Shaping a nanobody against a helix-turn-helix protein

A tyrosine sits in a loop between two helices of the target, a helix-turn-helix family protein from Gammaproteobacteria. It shares the site with leucines, a proline, a phenylalanine and several charged side chains.

Target sequence: MTPLRSIRMRRKLSLAVVAEAAGTDAGNLSRIETGKQRTTPQLAESLSAYFGNEISELQILYPERFSEKNDSKNSLNEKA

Starting nanobody: QVQLQESGGGLVQAGGSLRLSCAASGITGSFLAAAWYRQTPGKQRERIAIIYRGYPARYVDSVKGRFTISRDDAKNTMYLQMNSLIPEDTAVYYCNLHTIDGGKFGSFWGRGTQVTVSS

Folding the sequences together gives this model.
């Protein structure tokens, strides 16, 4: 789960509410928070500001580098 | 231990140019973002330019078209080319570097270099 999706779900906010606040649509936000689409620096900064900087724009821009806190590349390759 | 060293600051007349450098040592891993900030007395430090890895450089309006941020990954060095300087550009300039190494983010600051633009 990406950091962006994690914080949205922890705060019990809908995609629609967060997307409107950040100046995007719910479909675009869904693809970004599931890692299916890269965001822009501008949108990442807006999302970070919406969450009071609890999540950084770097965590939003590069979720693959952060969402695996104990990442072991070999463990991920074993995907049973 | 990561250390950033700024250089290239000094006194310059209005309309002049300076090139600031920020050399990074002790880096393990790679750059994720690199930025220049400036601070005048009594004010908060302001980010004026940033490069996020994989994206074009972004600037605040007050420096667009006059300043250019760039990066040399091979030398672990970031630059700020400052043209058409005006007295309002007088400030301490700081470089800021974000890195990633094995999933661990790092954020580092230089000590700053003074730029003074006389009229």

Every structure and effect reported here comes from computational prediction rather than measurement. Numbering runs sequentially along each chain, not by an antibody scheme. Each round replaces binder residues in the reference, the best design so far, and the residues they touch are always the target's. CDR1, CDR2 and CDR3 are the nanobody's binding loops.

Round 1. Problem: In CDR2, Arg53 rests on target Tyr62, while Tyr55 touches Arg38, Pro41, Leu61 and Tyr62 and hydrogen-bonds to the Thr39 backbone. What follows from Arg53 to His and Tyr55 to Leu? Solution: The pair is predicted to diminish binding greatly. Both positions stop packing against Tyr62, and leucine cannot bond to Thr39. These losses may outweigh contacts gained elsewhere, and the starting design remains the reference.

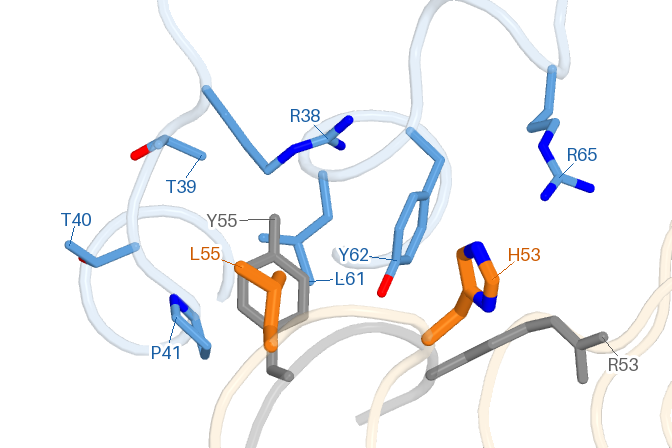
Tyr55 to Leu and Arg53 to His, with old side chains gray, new ones orange and target residues, including Thr39 and Tyr62, blue. Throughout, dashed lines are the polar contacts of just the one model drawn; a bond that most other predictions lack is treated as absent in the text.

Round 2. Problem: Tyr52 in CDR2 lies against target Pro41, Glu57, Leu58 and Leu61 and hydrogen-bonds to Glu45 and Glu57, while Phe105 in CDR3 meets Phe66. What about Tyr52 to Phe and Phe105 to Ile? Solution: Predicted binding diminishes. Both positions keep their packing partners, so the likely cost is the missing hydroxyl and its bonds to the glutamates.

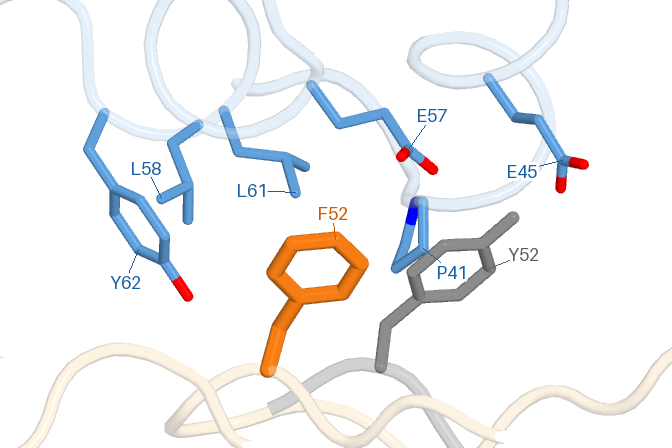
Tyr52 to Phe beside target Glu45 and Glu57.

Round 3. Problem: Leu32 in CDR1 touches target Tyr62, Tyr52 bonds to the glutamates, and Arg58 in CDR2 touches Pro41 and forms a salt bridge with Glu45. How do Leu32 to Tyr, Tyr52 to Ile and Arg58 to Lys fare? Solution: They are predicted to diminish binding sharply. No reliable pose emerges, so contacts cannot show which replacement is responsible.

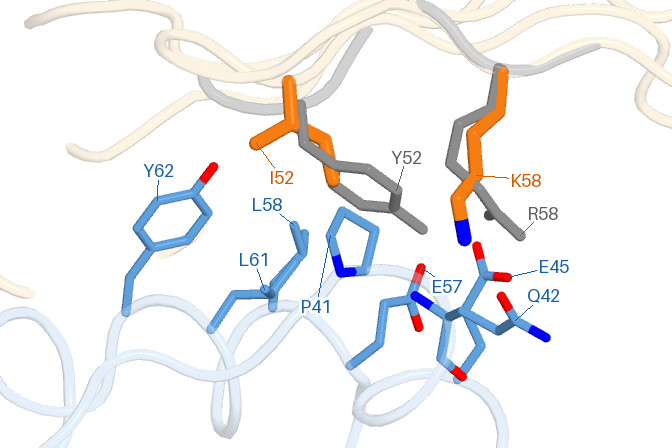
Tyr52 to Ile and Arg58 to Lys, overlaid on the reference pose near target Pro41 and Glu45.

Round 4. Problem: Tyr55 reaches target Thr39 and Pro41, while His98 and Phe105 in CDR3 touch Leu58 and Phe66 respectively. What comes of Tyr55 to Ala, His98 to Met and Phe105 to Ala? Solution: Modelled binding diminishes greatly, and the binder's placement becomes uncertain. Removing two large rings at once may strip away too much contact surface.

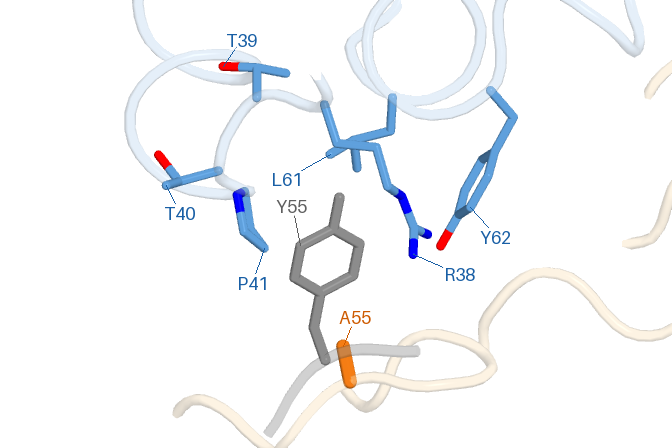
Tyr55 to Ala, overlaid on the reference pose near target Pro41 and Leu61.

Round 5. Problem: Leu32 touches target Tyr62, its neighbour Ala33 grazes Leu58, and Tyr52 bonds to the glutamates. What do Leu32 to Val, Ala33 to Leu and Tyr52 to Arg do? Solution: The trio is predicted to diminish binding severely, leaving no dependable pose. Arginine could complement the glutamates, but may fit poorly against the nonpolar proline and leucines.

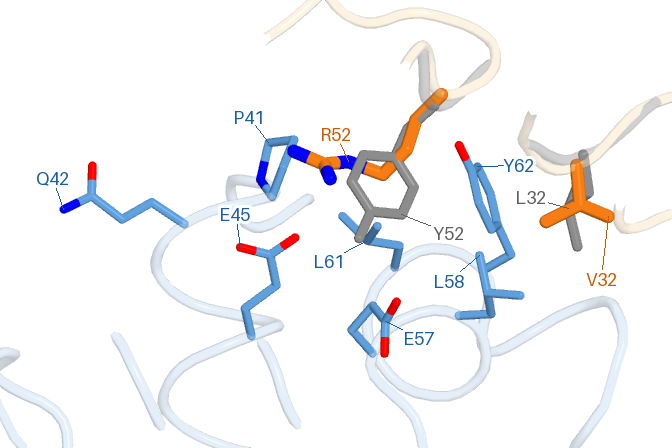
Tyr52 to Arg and Leu32 to Val, overlaid on the reference pose near target Glu45, Glu57 and Tyr62.

Round 6. Problem: Arg53 rests on target Tyr62 close to Arg65, and Phe105 meets Phe66. What happens with Arg53 to Ala and Phe105 to Val? Solution: This pair is predicted to boost binding, and both enter the reference. The pose shifts, bringing binder Leu32 against target Leu58. Ala53 keeps a backbone hydrogen bond to Tyr62, and Val105 still touches Phe66. Relieving repulsion between the arginines may help, as may the smaller residue at 105.

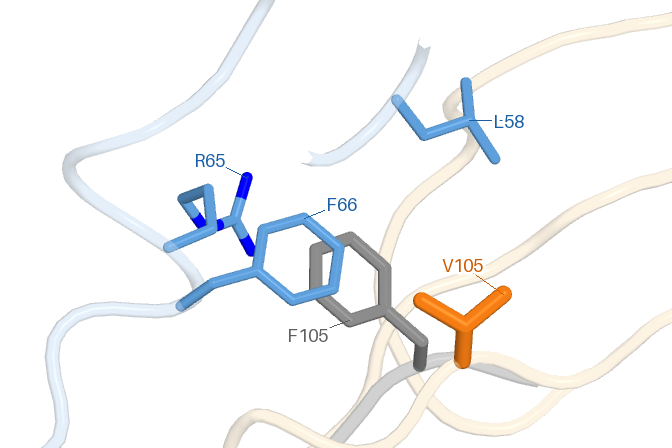
Phe105 to Val beside target Leu58, Arg65 and Phe66.

Round 7. Problem: Leu32 now touches target Leu58 and Tyr62, while Tyr52 and Tyr55 share Pro41 and Leu61. What about Leu32 to Val, Tyr52 to Trp and Tyr55 to Gln? Solution: Computed binding diminishes steeply, with no trustworthy pose. Tryptophan may be too bulky, and glutamine lacks a ring, but the effects cannot be separated.

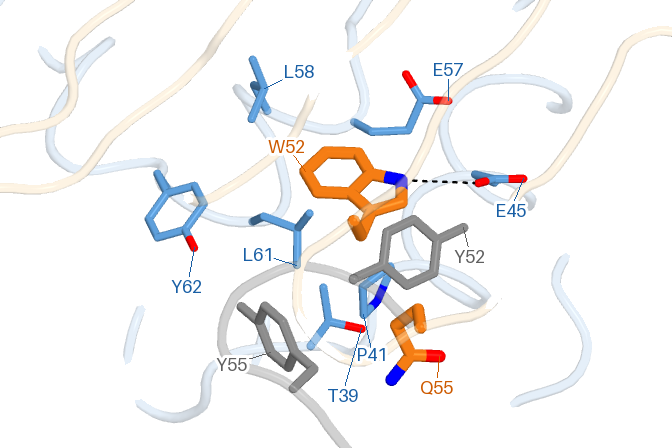
Tyr52 to Trp and Tyr55 to Gln near target Pro41 and Leu61.

Round 8. Problem: Ser30 in CDR1 brushes target Arg65, and Tyr55 hydrogen-bonds to Arg38 and the Thr39 backbone. How do Ser30 to Glu and Tyr55 to Arg fare? Solution: They are predicted to diminish binding greatly. The pose is unresolved, though a positive charge beside target Arg38 is a plausible liability.

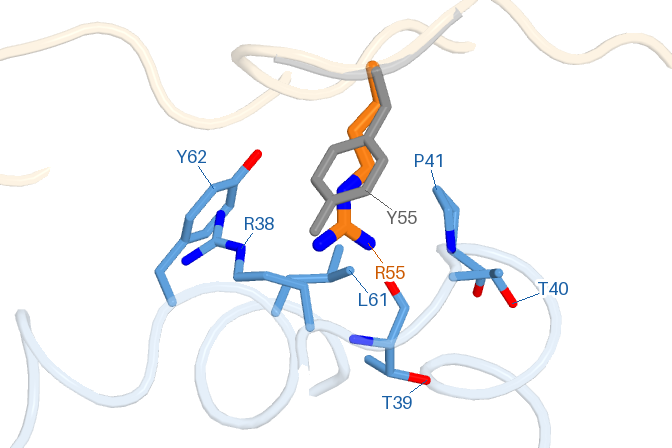
Tyr55 to Arg, overlaid on the reference pose near target Arg38 and Thr39.

Round 9. Problem: Besides making those bonds, Tyr55 lies against target Pro41, Leu61 and Tyr62, while Gly102 in CDR3 has no lasting contact. What follows from Tyr55 to Phe and Gly102 to Glu? Solution: Predicted binding is essentially unchanged, and the reference stays. In a shifted pose, Phe55 presses against Arg38, Pro41 and Leu61, suggesting that the ring matters more here than the hydroxyl.

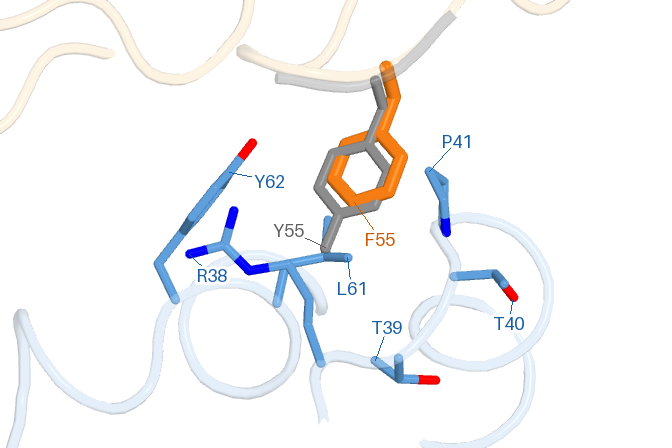
Tyr55 to Phe beside target Arg38, Pro41 and Leu61.

Round 10. Problem: Tyr52 spans the target's proline, leucines and glutamates, while Gly103 in CDR3 skims Arg65 and Phe66. What do Tyr52 to Ile and Gly103 to Asp do? Solution: They are predicted to diminish binding sharply, and no reliable pose remains. Isoleucine is nonpolar but probably cannot match tyrosine's reach and hydrogen bonding; the aspartate may also contribute.

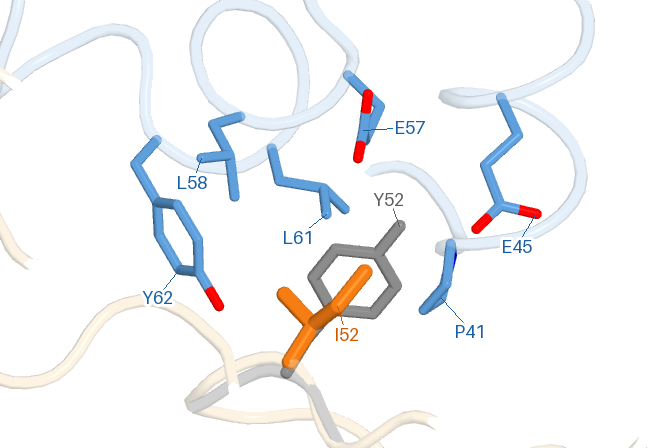
Tyr52 to Ile, overlaid on the reference pose near target Glu45, Glu57 and Leu58.

Round 11. Problem: Ser30 grazes target Arg65, and Tyr55 covers Pro41, Leu61 and Tyr62. What comes of Ser30 to Tyr and Tyr55 to Gln? Solution: Expected binding diminishes greatly, and the binder cannot be placed with confidence. Glutamine can form hydrogen bonds, but these seem a poor substitute for a broad aromatic face.

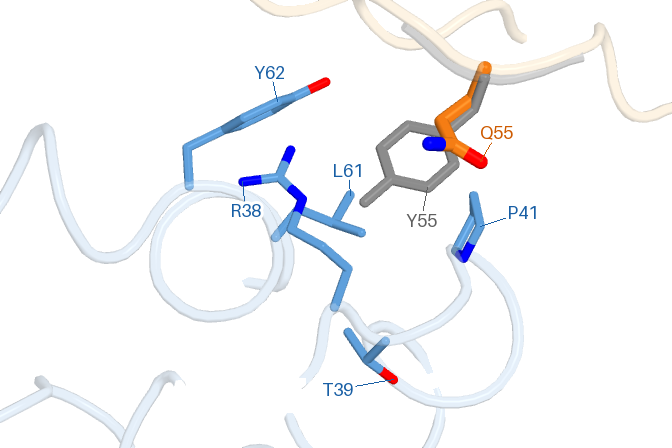
Tyr55 to Gln, overlaid on the reference pose near target Pro41 and Tyr62.

Round 12. Problem: Phe31 in CDR1 and Gly102 lack stable contacts, while Val105 touches target Phe66. What about Phe31 to Ile, Gly102 to Glu and Val105 to Ala? Solution: The set is predicted to boost binding, and all three join the reference. Ala105 still meets Phe66, Glu102 brushes Asn70, and Ile31 finds no steady partner. Binder Ser30 gains a hydrogen bond to Arg65, and Leu32 reaches Phe66. Less bulk at 105 may let CDR1 settle closer, though no replacement is isolated.

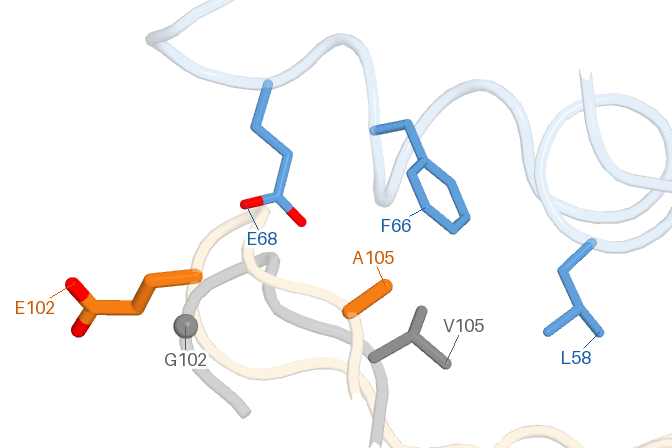
Val105 to Ala and Gly102 to Glu near target Leu58, Phe66 and Glu68.

Round 13. Problem: Ser30 bonds to target Arg65, Tyr55 bonds to Thr39 and covers Pro41, and Gly103 skims Arg65, Phe66 and Asn70. How do Ser30 to Tyr, Tyr55 to Asp and Gly103 to Ser fare? Solution: Modelled binding diminishes severely, with no dependable pose. A short, charged aspartate probably suits the nonpolar patch poorly, and the serine's bond to Arg65 may be missed.

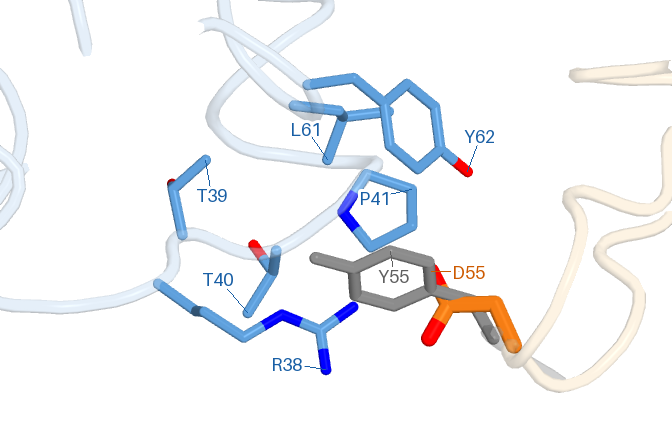
Tyr55 to Asp, overlaid on the reference pose near target Arg38, Pro41 and Leu61.

Round 14. Problem: Leu32 touches target Leu58, Tyr62 and Phe66, and Tyr52 bonds to Glu45 and Glu57. What happens with Leu32 to Ala and Tyr52 to Phe? Solution: Together they are predicted to diminish binding greatly. Ala32 reaches only Leu58, and Phe52 loses the hydrogen bonds. A new salt bridge from the binder's framework Arg47 to Glu57 apparently cannot compensate.

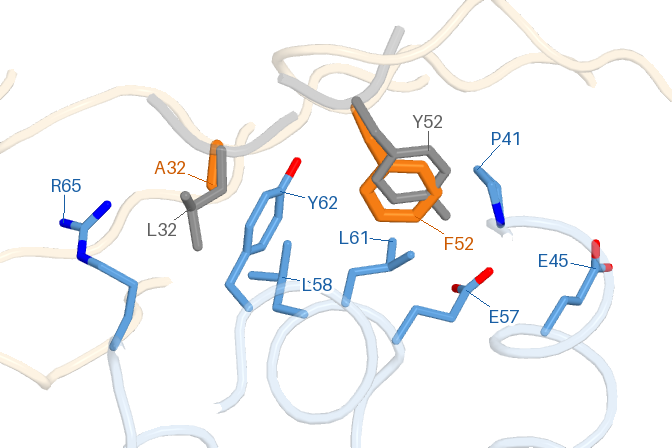
Tyr52 to Phe and Leu32 to Ala near target Glu45, Glu57 and Tyr62.

Round 15. Problem: Gly54 in CDR2 grazes target Arg38, Gly103 skims Phe66 and nearby residues, and Ala105 rests on Phe66. What follows from Gly54 to Asn, Gly103 to Val and Ala105 to Ile? Solution: Predicted binding diminishes sharply. Asn54 has no stable partner, yet Val103 packs against Phe66 and Ile105 adds Leu58, so contacts do not explain the result. The loops may need backbone shapes that glycine allows.

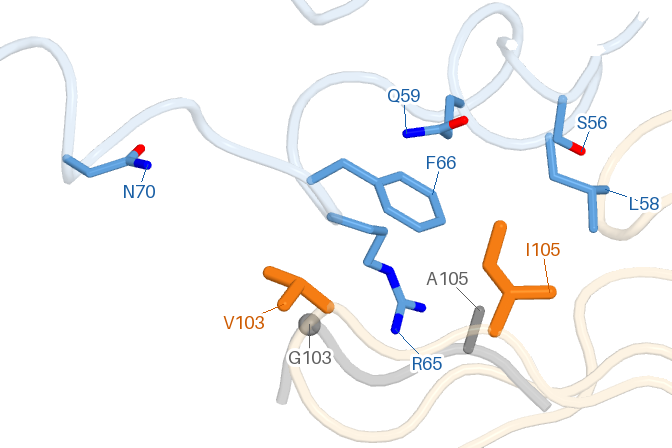
Ala105 to Ile and Gly103 to Val near target Leu58 and Phe66.

Round 16. Problem: Tyr55 bonds to the target's Thr39 backbone and covers Pro41, Leu61 and Tyr62, while His98 touches Leu58. What do Tyr55 to Phe and His98 to Asn do? Solution: They are predicted to boost binding and are carried forward. Phe55 lies against Arg38, Pro41 and Leu61, and Asn98 keeps the Leu58 contact. The neutral outcome with Phe55 in round 9 hints at a role for Asn98, but the backgrounds differ and the contacts offer no clear reason.

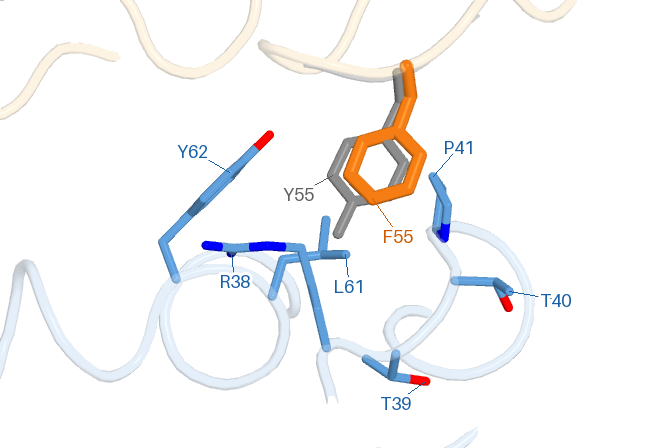
Tyr55 to Phe beside target Arg38, Thr39 and Pro41.

The round 16 design is the best overall, with predicted binding far better than at the start. It carries Phe31 to Ile, Arg53 to Ala, Tyr55 to Phe, His98 to Asn, Gly102 to Glu and Phe105 to Ala.

Final sequence: QVQLQESGGGLVQAGGSLRLSCAASGITGSILAAAWYRQTPGKQRERIAIIYAGFPARYVDSVKGRFTISRDDAKNTMYLQMNSLIPEDTAVYYCNLNTIDEGKAGSFWGRGTQVTVSS

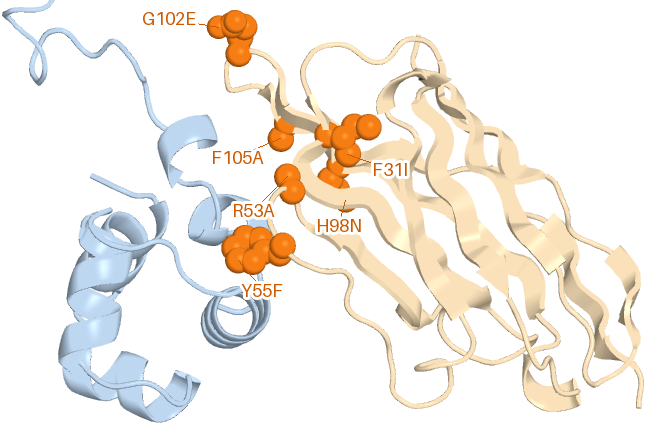
The final complex, with the target pale blue, the binder pale orange and side chains that differ from the start as orange spheres.

What does this target want? Replacements always come in groups here, so individual roles are inferred. The predictions favor two aromatic residues in CDR2, both against target Pro41 and Leu61. At binder position 52 they favor tyrosine, whose hydroxyl reaches Glu45 and Glu57. At 55, either tyrosine or phenylalanine serves.

Around that core, the favored binder keeps Leu32 against target Leu58, Tyr62 and Phe66, Ser30 bonded to Arg65, and Ile100 against Arg65 and Phe66. Its Arg47 and Arg58 pair with target Glu45, and its Asn98 touches Leu58. Alanine suits position 53, where the backbone makes the bond, and 105, facing target Phe66.

The predictions argue against replacing Tyr52, putting a nonaromatic residue at 55 and, less clearly, changing Leu32, Gly54 or Gly103. They favor keeping the CDR2 rings and leaving the residues at 53 and 105 small.